Mutations of a minibinder against the putative ABC transporter ATP-binding protein AlbC

The target is AlbC from Bacillota, with the sequence: MPTEPYFPGFMSVKQVGAFHADFFADFSTDAFKRLAERMELSMDMKVSQLSSGMEAKLKLAVAASRDAKLLMLDEPLNGVDLLARDVILSAIIERADENNTILISSHLIDVMERVLDEVIFLKRGRVVLQGEAEAVRARHGKSIVDLYREVYAS

Starting minibinder: MSRKATRDELVRIAMRFARLIDGDGEPDDHVIPVENAYGVADVLERYPDLSDEDDADWVFLPA

Every structure and binding outcome described here is a computational prediction, and none has been measured.

Mutant 1. I32K+V34K+E35Y+Y38L alters the first strand of the starting binder, which serves as the baseline, and the following loop. Binder Ile32 and Val34 pack against target Leu103, Glu35 against target Ile93, and Tyr38 against target Glu98 and Asn99. The prediction is that these mutations greatly reduce binding. No reliable pose emerges. Placing lysines against a hydrophobic surface is a plausible cause, though the mutations cannot be separated.

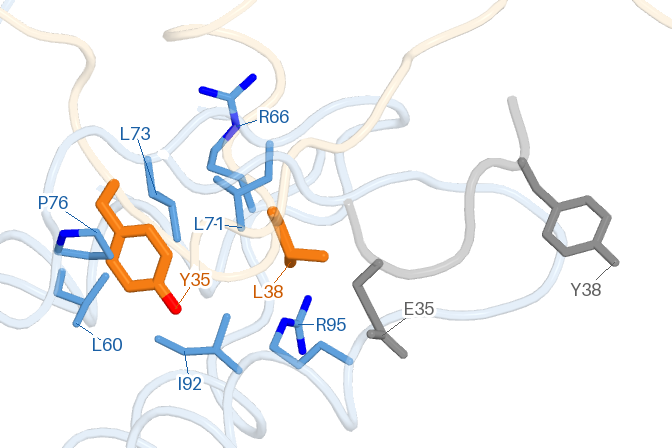
E35Y and Y38L overlaid on the earlier design's pose near target Leu60, Leu71 and Ile92, with old side chains gray, new ones orange and target residues blue. The close-ups each come from a single predicted structure, whose polar contacts are dashed; some don't hold up in repeat predictions, and the text doesn't count them.

Mutant 2. In I21V+E53K, binder Ile21 of the first helix rests against target Asp74, while loop residue Glu53 has no stable partner. The pair seems not to matter for predicted binding. Val21 keeps the contact and Lys53 stays free, suggesting that a methyl group at 21 and the charge at 53 are dispensable.

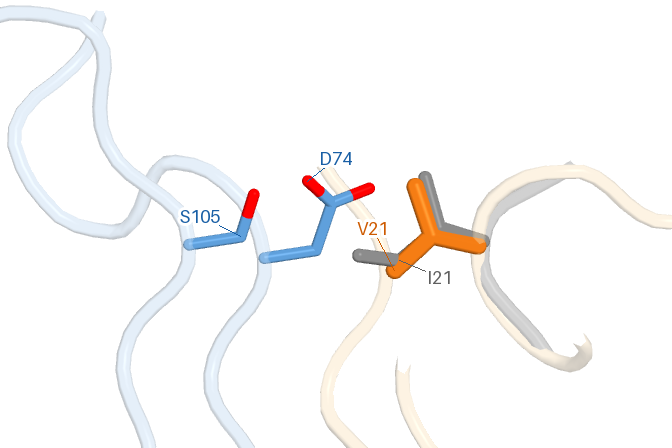
I21V beside target Asp74 and Ser105.

Mutant 3. H30N+I32E+Y38N+F60I replaces binder His30 and Ile32, which both touch target Leu122, Tyr38 on the target's 98–101 segment, and second-strand Phe60 on target Met72. Computed binding is far weaker, and the complex cannot be modelled with confidence. As in mutant 1, a charge at hydrophobic position 32 accompanies loss of Tyr38, and either could be responsible.

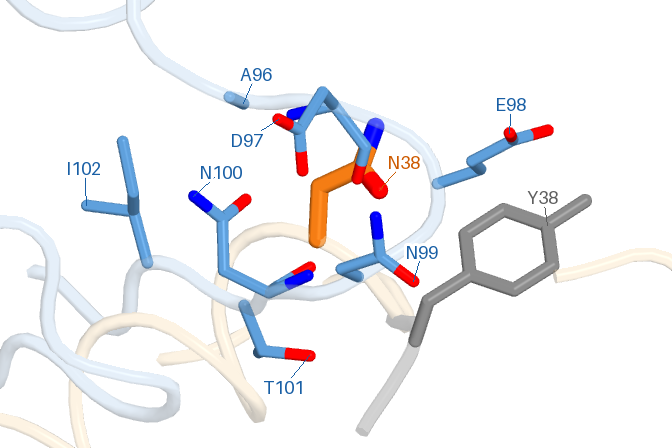
Y38N overlaid on the earlier design's pose, beside target residues 96–102.

Mutant 4. In R7E+N36S, binder Arg7 of the first helix hydrogen-bonds to target Gln130, and loop residue Asn36 packs on target Ala96 and Asp97, bonding to the latter's backbone. Predicted affinity is higher than the baseline's. Glu7 still touches Gln130, and Ser36 bonds to the side chain and backbone of target Asn100, although binder Tyr38 loses a backbone bond to target Thr101. A small hydroxyl side chain may fit this loop better, but neither mutation is tested alone. This mutant becomes the baseline.

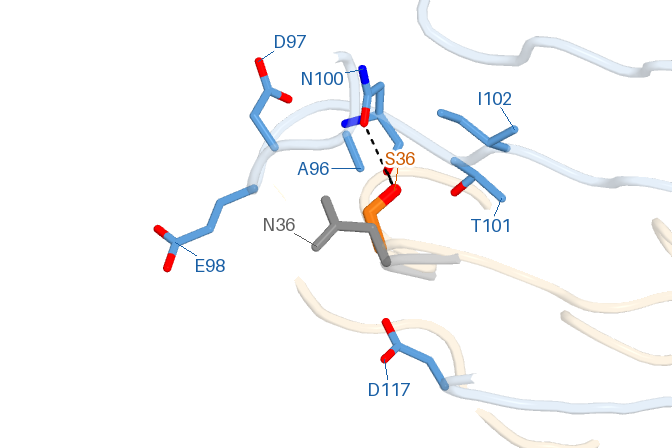
N36S among target Ala96, Asp97, Asn100 and Asp117.

Mutant 5. V31N+F60V affects both binder strands: Val31 sits among target Ile109, Phe121, Tyr148 and Tyr152, and Phe60 lies on target Met72. The expected effect is much weaker binding. Asn31 bonds to the backbone of target Ser106 but loses Tyr152. Val60 still reaches Met72, while binder Leu20 no longer does. An amide probably sheds its water at too high a cost in this hydrophobic pocket, and shrinking Phe60 may also loosen the packing.

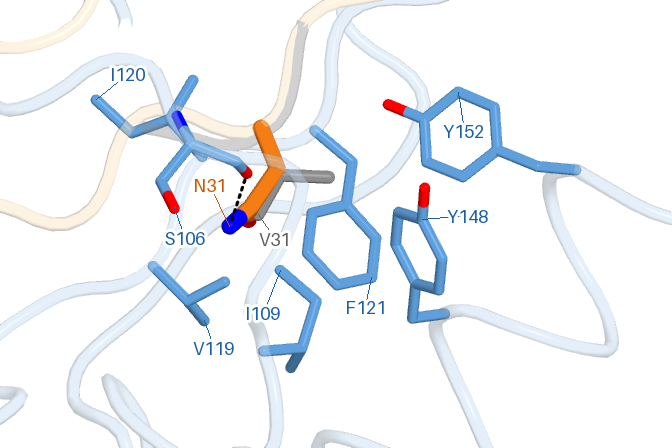
V31N among target Ser106, Ile109, Phe121, Tyr148 and Tyr152.

Mutant 6. A14L+V43Y enlarges a residue in each binder helix, Ala14 facing target Ile120 and Val43 facing target Leu70. The predicted result is a large reduction in binding. Both keep their partners, and new polar contacts form near the binder's N-terminus, but binder Val34 slips off target Glu118 and Tyr38 off target Asn99 and Asn100. The added bulk may push neighboring segments out of place.

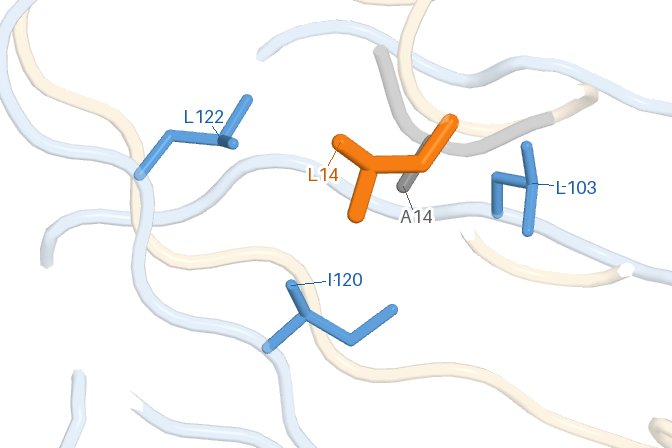
A14L near target Leu103, Ile120 and Leu122.

Mutant 7. E7H+I21N changes the first helix, where binder Glu7 touches target Gln130 and Ile21 touches target Asp74. In the model, this appears to hurt binding badly. Both new side chains hydrogen-bond to those partners, yet binder Ala63 loses a backbone bond to Asp74. Since valine is tolerated at 21, nonpolar packing there may be worth more than a hydrogen bond, though His7 could share the blame.

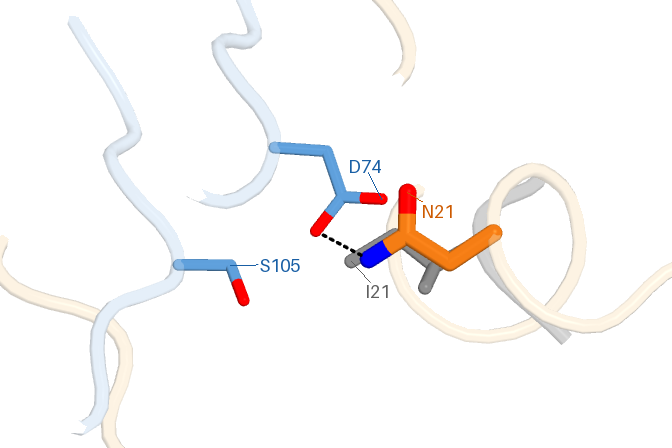
I21N beside target Asp74 and Ser105.

Mutant 8. In V11A+P33A+E35R+W58Y, binder Val11 packs on target Val127, Pro33 on target Met112 and Leu116, and Trp58 on target Leu70 and Met72. Binder Glu35 lies close to the similarly charged target Asp117. The computation gives tighter binding. Arg35 forms a salt bridge with Asp117 and bonds to the backbone of target Val115. Ala33 and Tyr58 keep their contacts, and binder Met15 takes over Val127 as Ala11 recedes. Turning repulsion into attraction is an appealing explanation, and alanine suits a strand better than proline, but no mutation is isolated. This mutant becomes the baseline.

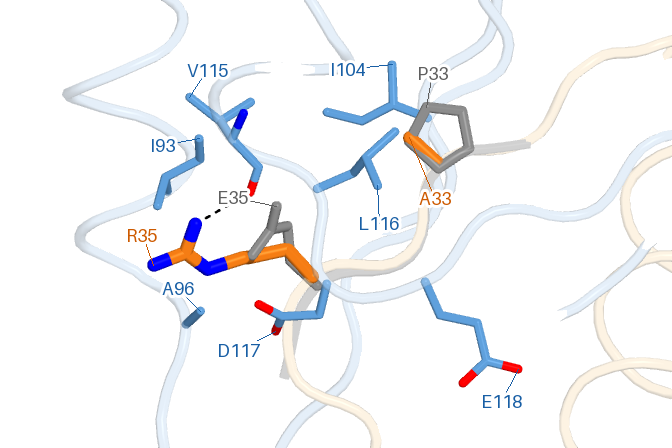
E35R and P33A near target Ile104, Val115, Leu116 and Asp117.

Mutant 9. In I13V+Y38E, binder Ile13 of the first helix spans target Leu70 and Leu103, while Tyr38 packs on target Glu98 and Asn99 and makes a backbone bond with target Asn100. Affinity is predicted to fall below the baseline's. Val13 loses Leu70, and Glu38 loses the Asn100 bond. Replacing the ring with a carboxylate beside acidic Glu98 may contribute.

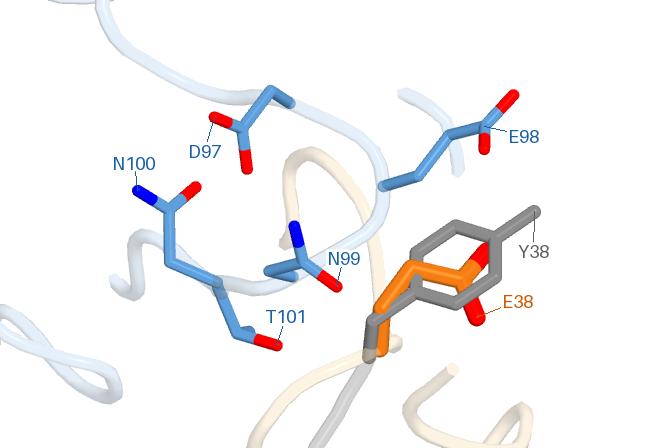
Y38E beside target Glu98, Asn99, Asn100 and Thr101.

Mutant 10. In P27I+A33L+L61F+A63P, binder Pro27 touches target Arg124, and Ala33 touches target Met112 and Leu116. Binder Leu61 nestles among target Lys59, Leu60, Ala63 and Leu73, and the binder's terminal Ala63 bonds through its backbone to target Asp74. Predicted binding weakens. Ile27 shifts to target Gly125 and Leu33 adds target Val119, but Phe61 loses Leu60 and Leu73, and Pro63 loses the Asp74 bonds. The ring may fit poorly, and proline has no backbone NH to donate.

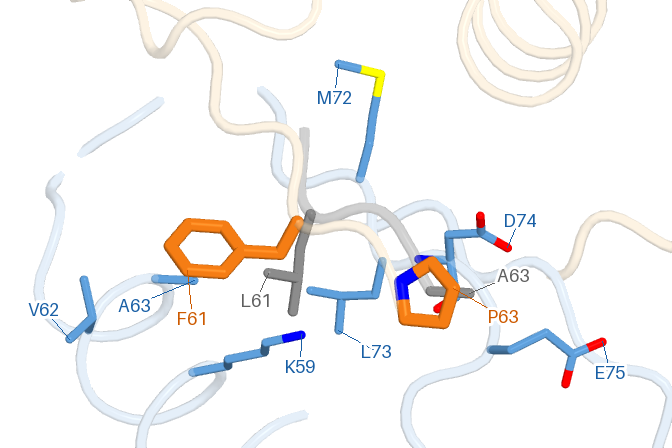
L61F and A63P near target Lys59, Ala63, Leu73 and Asp74.

Mutant 11. I21H+V31W replaces binder Ile21, against target Asp74, and Val31, in the pocket of target Ile109, Phe121, Tyr148 and Tyr152. The modelled outcome is sharply reduced binding. His21 hydrogen-bonds to Asp74. Trp31 reaches further, to target Met112, Leu116 and Val119, but no longer pairs backbone to backbone with target Ser106. Tryptophan may distort the strand, and a polar residue at 21 is again suspect.

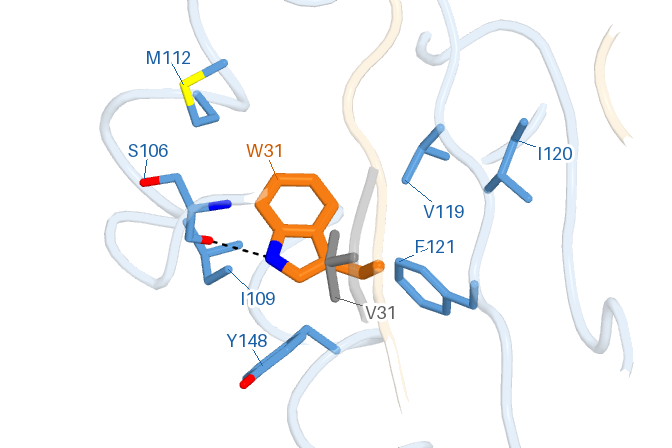
V31W among target Ser106, Ile109, Met112, Phe121 and Tyr148.

Mutant 12. In S36R+D42E, binder Ser36 bonds to the backbone of target Asp97 and Asn100, and Asp42 of the second helix only grazes target Lys69. Predicted binding seems indifferent to the change, so the baseline stands. Arg36 forms a salt bridge with target Glu98, and Glu42 with Lys69. These gains may merely offset the lost serine bonds.

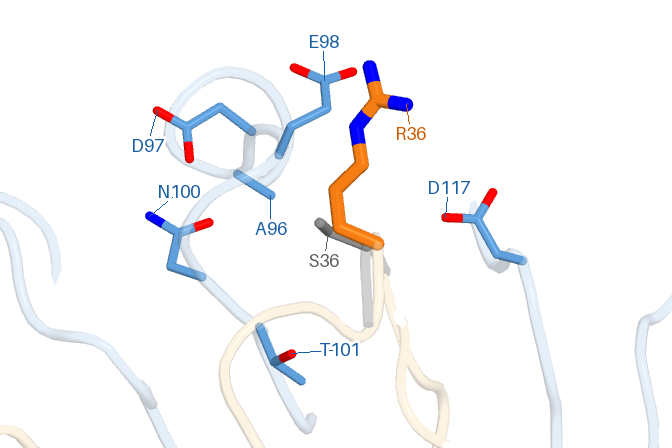
S36R near target Asp97, Glu98 and Asn100.

Mutant 13. I13V+V34I alters binder Ile13, on target Leu70 and Leu103, and Val34, on target Leu103 and Glu118. Computed binding is essentially unaltered. Val13 keeps both leucines this time, and Ile34 adds target Ile120. Both sites appear to accept similar branched side chains, which makes Y38E the likelier liability in mutant 9.

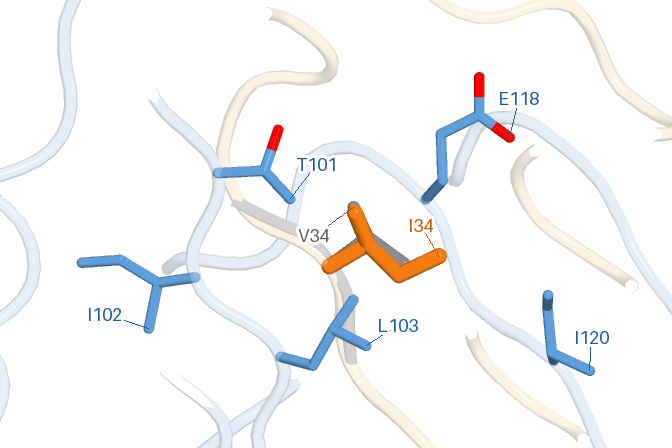
V34I near target Leu103, Glu118 and Ile120.

Mutant 14. I13M+D29N+I32V+E53Q changes binder Ile13 and Ile32, both on target Leu103, Asp29, against target Lys123, Arg124 and Tyr152, and Glu53, which brushes target Thr3. Predicted affinity is about that of the baseline. Met13 retains only target Leu70 and Gln53 is free, while Asn29 and Val32 preserve their contacts. The charge at 29 appears unnecessary, and a smaller hydrophobic residue seems sufficient at 32.

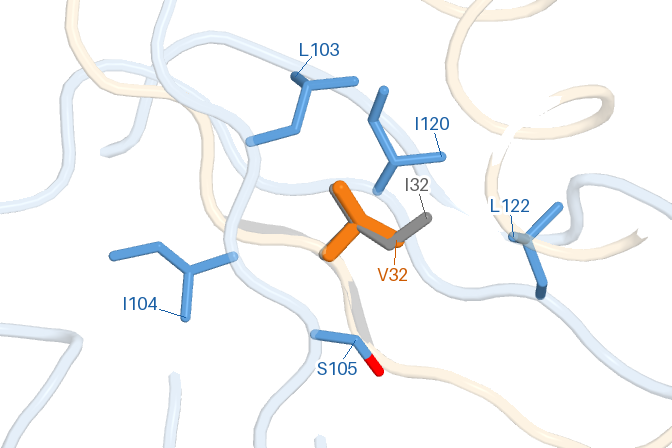
I32V near target Leu103, Ile120 and Leu122.

Mutant 15. In L20Y+Y38M, binder Leu20 of the first helix packs on target Met72, and Tyr38 lies along target Glu98, Asn99 and Asn100. The expected effect is weaker binding. Tyr20 keeps Met72, but Met38 loses Glu98 and the Asn100 backbone bond. That bond also disappears with glutamate, suggesting that the tyrosine ring helps position the loop, although Tyr20 may contribute to the decline.

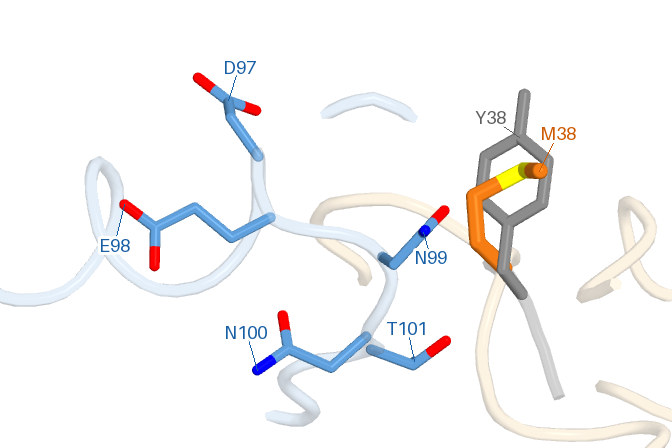
Y38M beside target Glu98, Asn99, Asn100 and Thr101.

Mutant 16. P62K+A63L alters the binder's tail, where Pro62 touches target Glu4 and Ala63 bonds to target Asp74. The prediction is little change in binding. Lys62 now packs on Asp74, while Leu63 gives up those bonds and meets target Ala56, Lys59 and Pro76. New packing apparently compensates, so the terminal bonds are not essential.

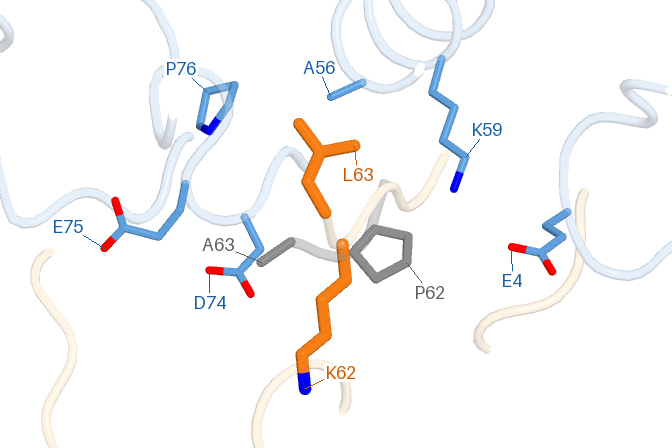
A63L and P62K near target Ala56, Lys59, Asp74 and Pro76.

Mutant 17. V34I+E53D+L61K+A63V changes binder Val34, on target Leu103 and Glu118, Glu53, near target Thr3, Leu61, between the target's Lys59 helix and Leu73, and Ala63, bonded to target Asp74. This appears to hurt predicted binding. Ile34 again adds target Ile120 and Asp53 touches Thr3, but Lys61 loses Leu73 and Val63 loses its hydrogen bonds. Since other mutants tolerate changes at 34, 53 and 63, the main suspect is lysine in a largely nonpolar site beside Lys59.

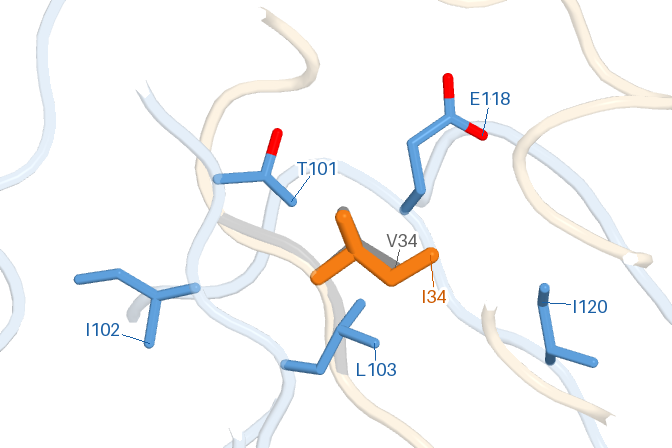
V34I with target Leu103, Glu118 and Ile120.

Mutant 18. In H30R+S36K, binder His30 pairs with target Leu122, and Ser36 bonds to the backbone of target Asp97 and Asn100. Binding is computed to stay about the same, and the baseline is kept. Arg30 forms a salt bridge with target Asp74, and Lys36 with target Glu98. The serine bonds vanish and the binder's 27–28 loop parts from target Arg124, so gains and losses may cancel.

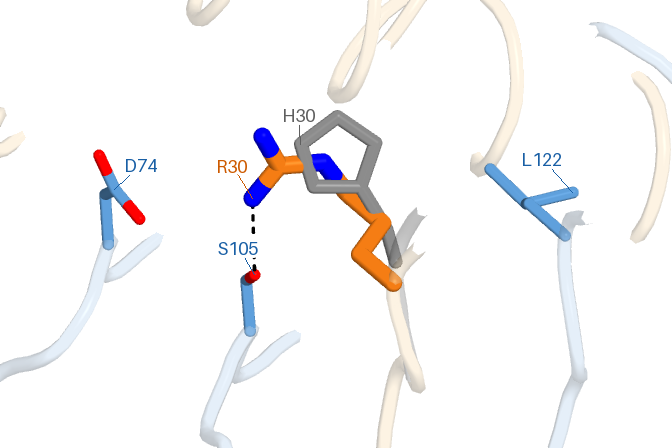
H30R near target Asp74, Ser105 and Leu122.

Mutant 19. I13Y+L20E+A37P+Y38I replaces binder Ile13, on target Leu70 and Leu103, Leu20, on target Met72, and Ala37 and Tyr38, along the target's 98–101 segment. Predicted affinity falls far below the baseline's. Tyr13 loses Leu103, Glu20 has no stable partner, and Pro37 and Ile38 make only glancing contact. Binder Val43 and Leu50 also leave Leu70 and Met72. Disruption of both the hydrophobic patch and the loop probably explains the loss.

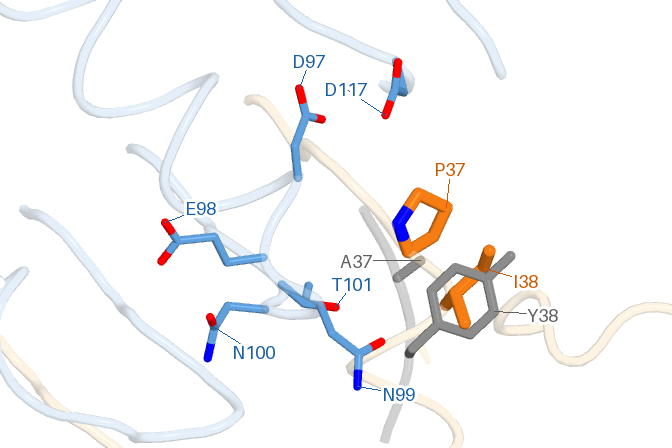
Y38I and A37P near target Asn99, Thr101 and Asp117.

The best design overall is mutant 8, which carries R7E+V11A+P33A+E35R+N36S+W58Y. It has a confidently modelled interface and is predicted to bind far better than the starting design.

Final minibinder: MSRKATEDELARIAMRFARLIDGDGEPDDHVIAVRSAYGVADVLERYPDLSDEDDADYVFLPA

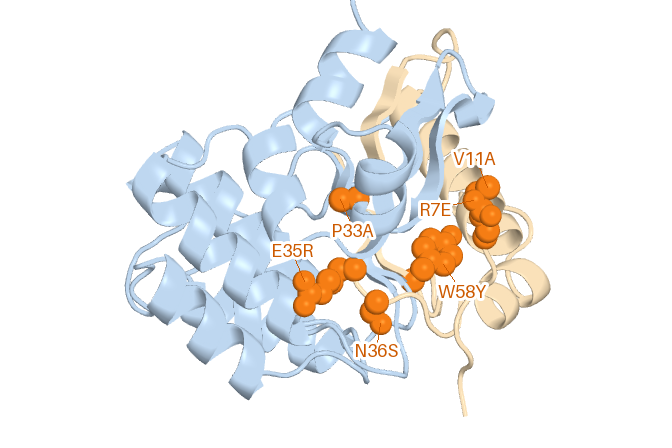
The final complex, with the target pale blue, the binder pale orange and side chains that differ from the start as orange spheres.

The predictions favor a binder whose strands pair with the target's backbone: binder residues 30–35 with target residues 102–106 and 117–122, and binder residues 57–61 with target residues 69–74. On the binder, they favor compact hydrophobic side chains, with valine at 31, valine or isoleucine at 32 and 34, and leucine at 61. Binder Phe17, never mutated, packs broadly around target Met72 and Leu103, flanked by nonpolar residues at 13, 20 and 21 and a small alanine at 14. Arg35 opposite target Asp117 and Ser36 beside target Asn100 both arrive with predicted gains. Tyr38 is best retained, as every mutant lacking it fares worse.

The predictions disfavor charged or polar residues at binder positions 20, 21, 31, 32, 34 and 61, and added bulk at 14, 31, 43 and 61, although each inference rests on combined mutations. Binder positions 29, 53, 62 and 63 appear more permissive, and extra salt bridges from 30, 36 or 42 bring no net predicted benefit.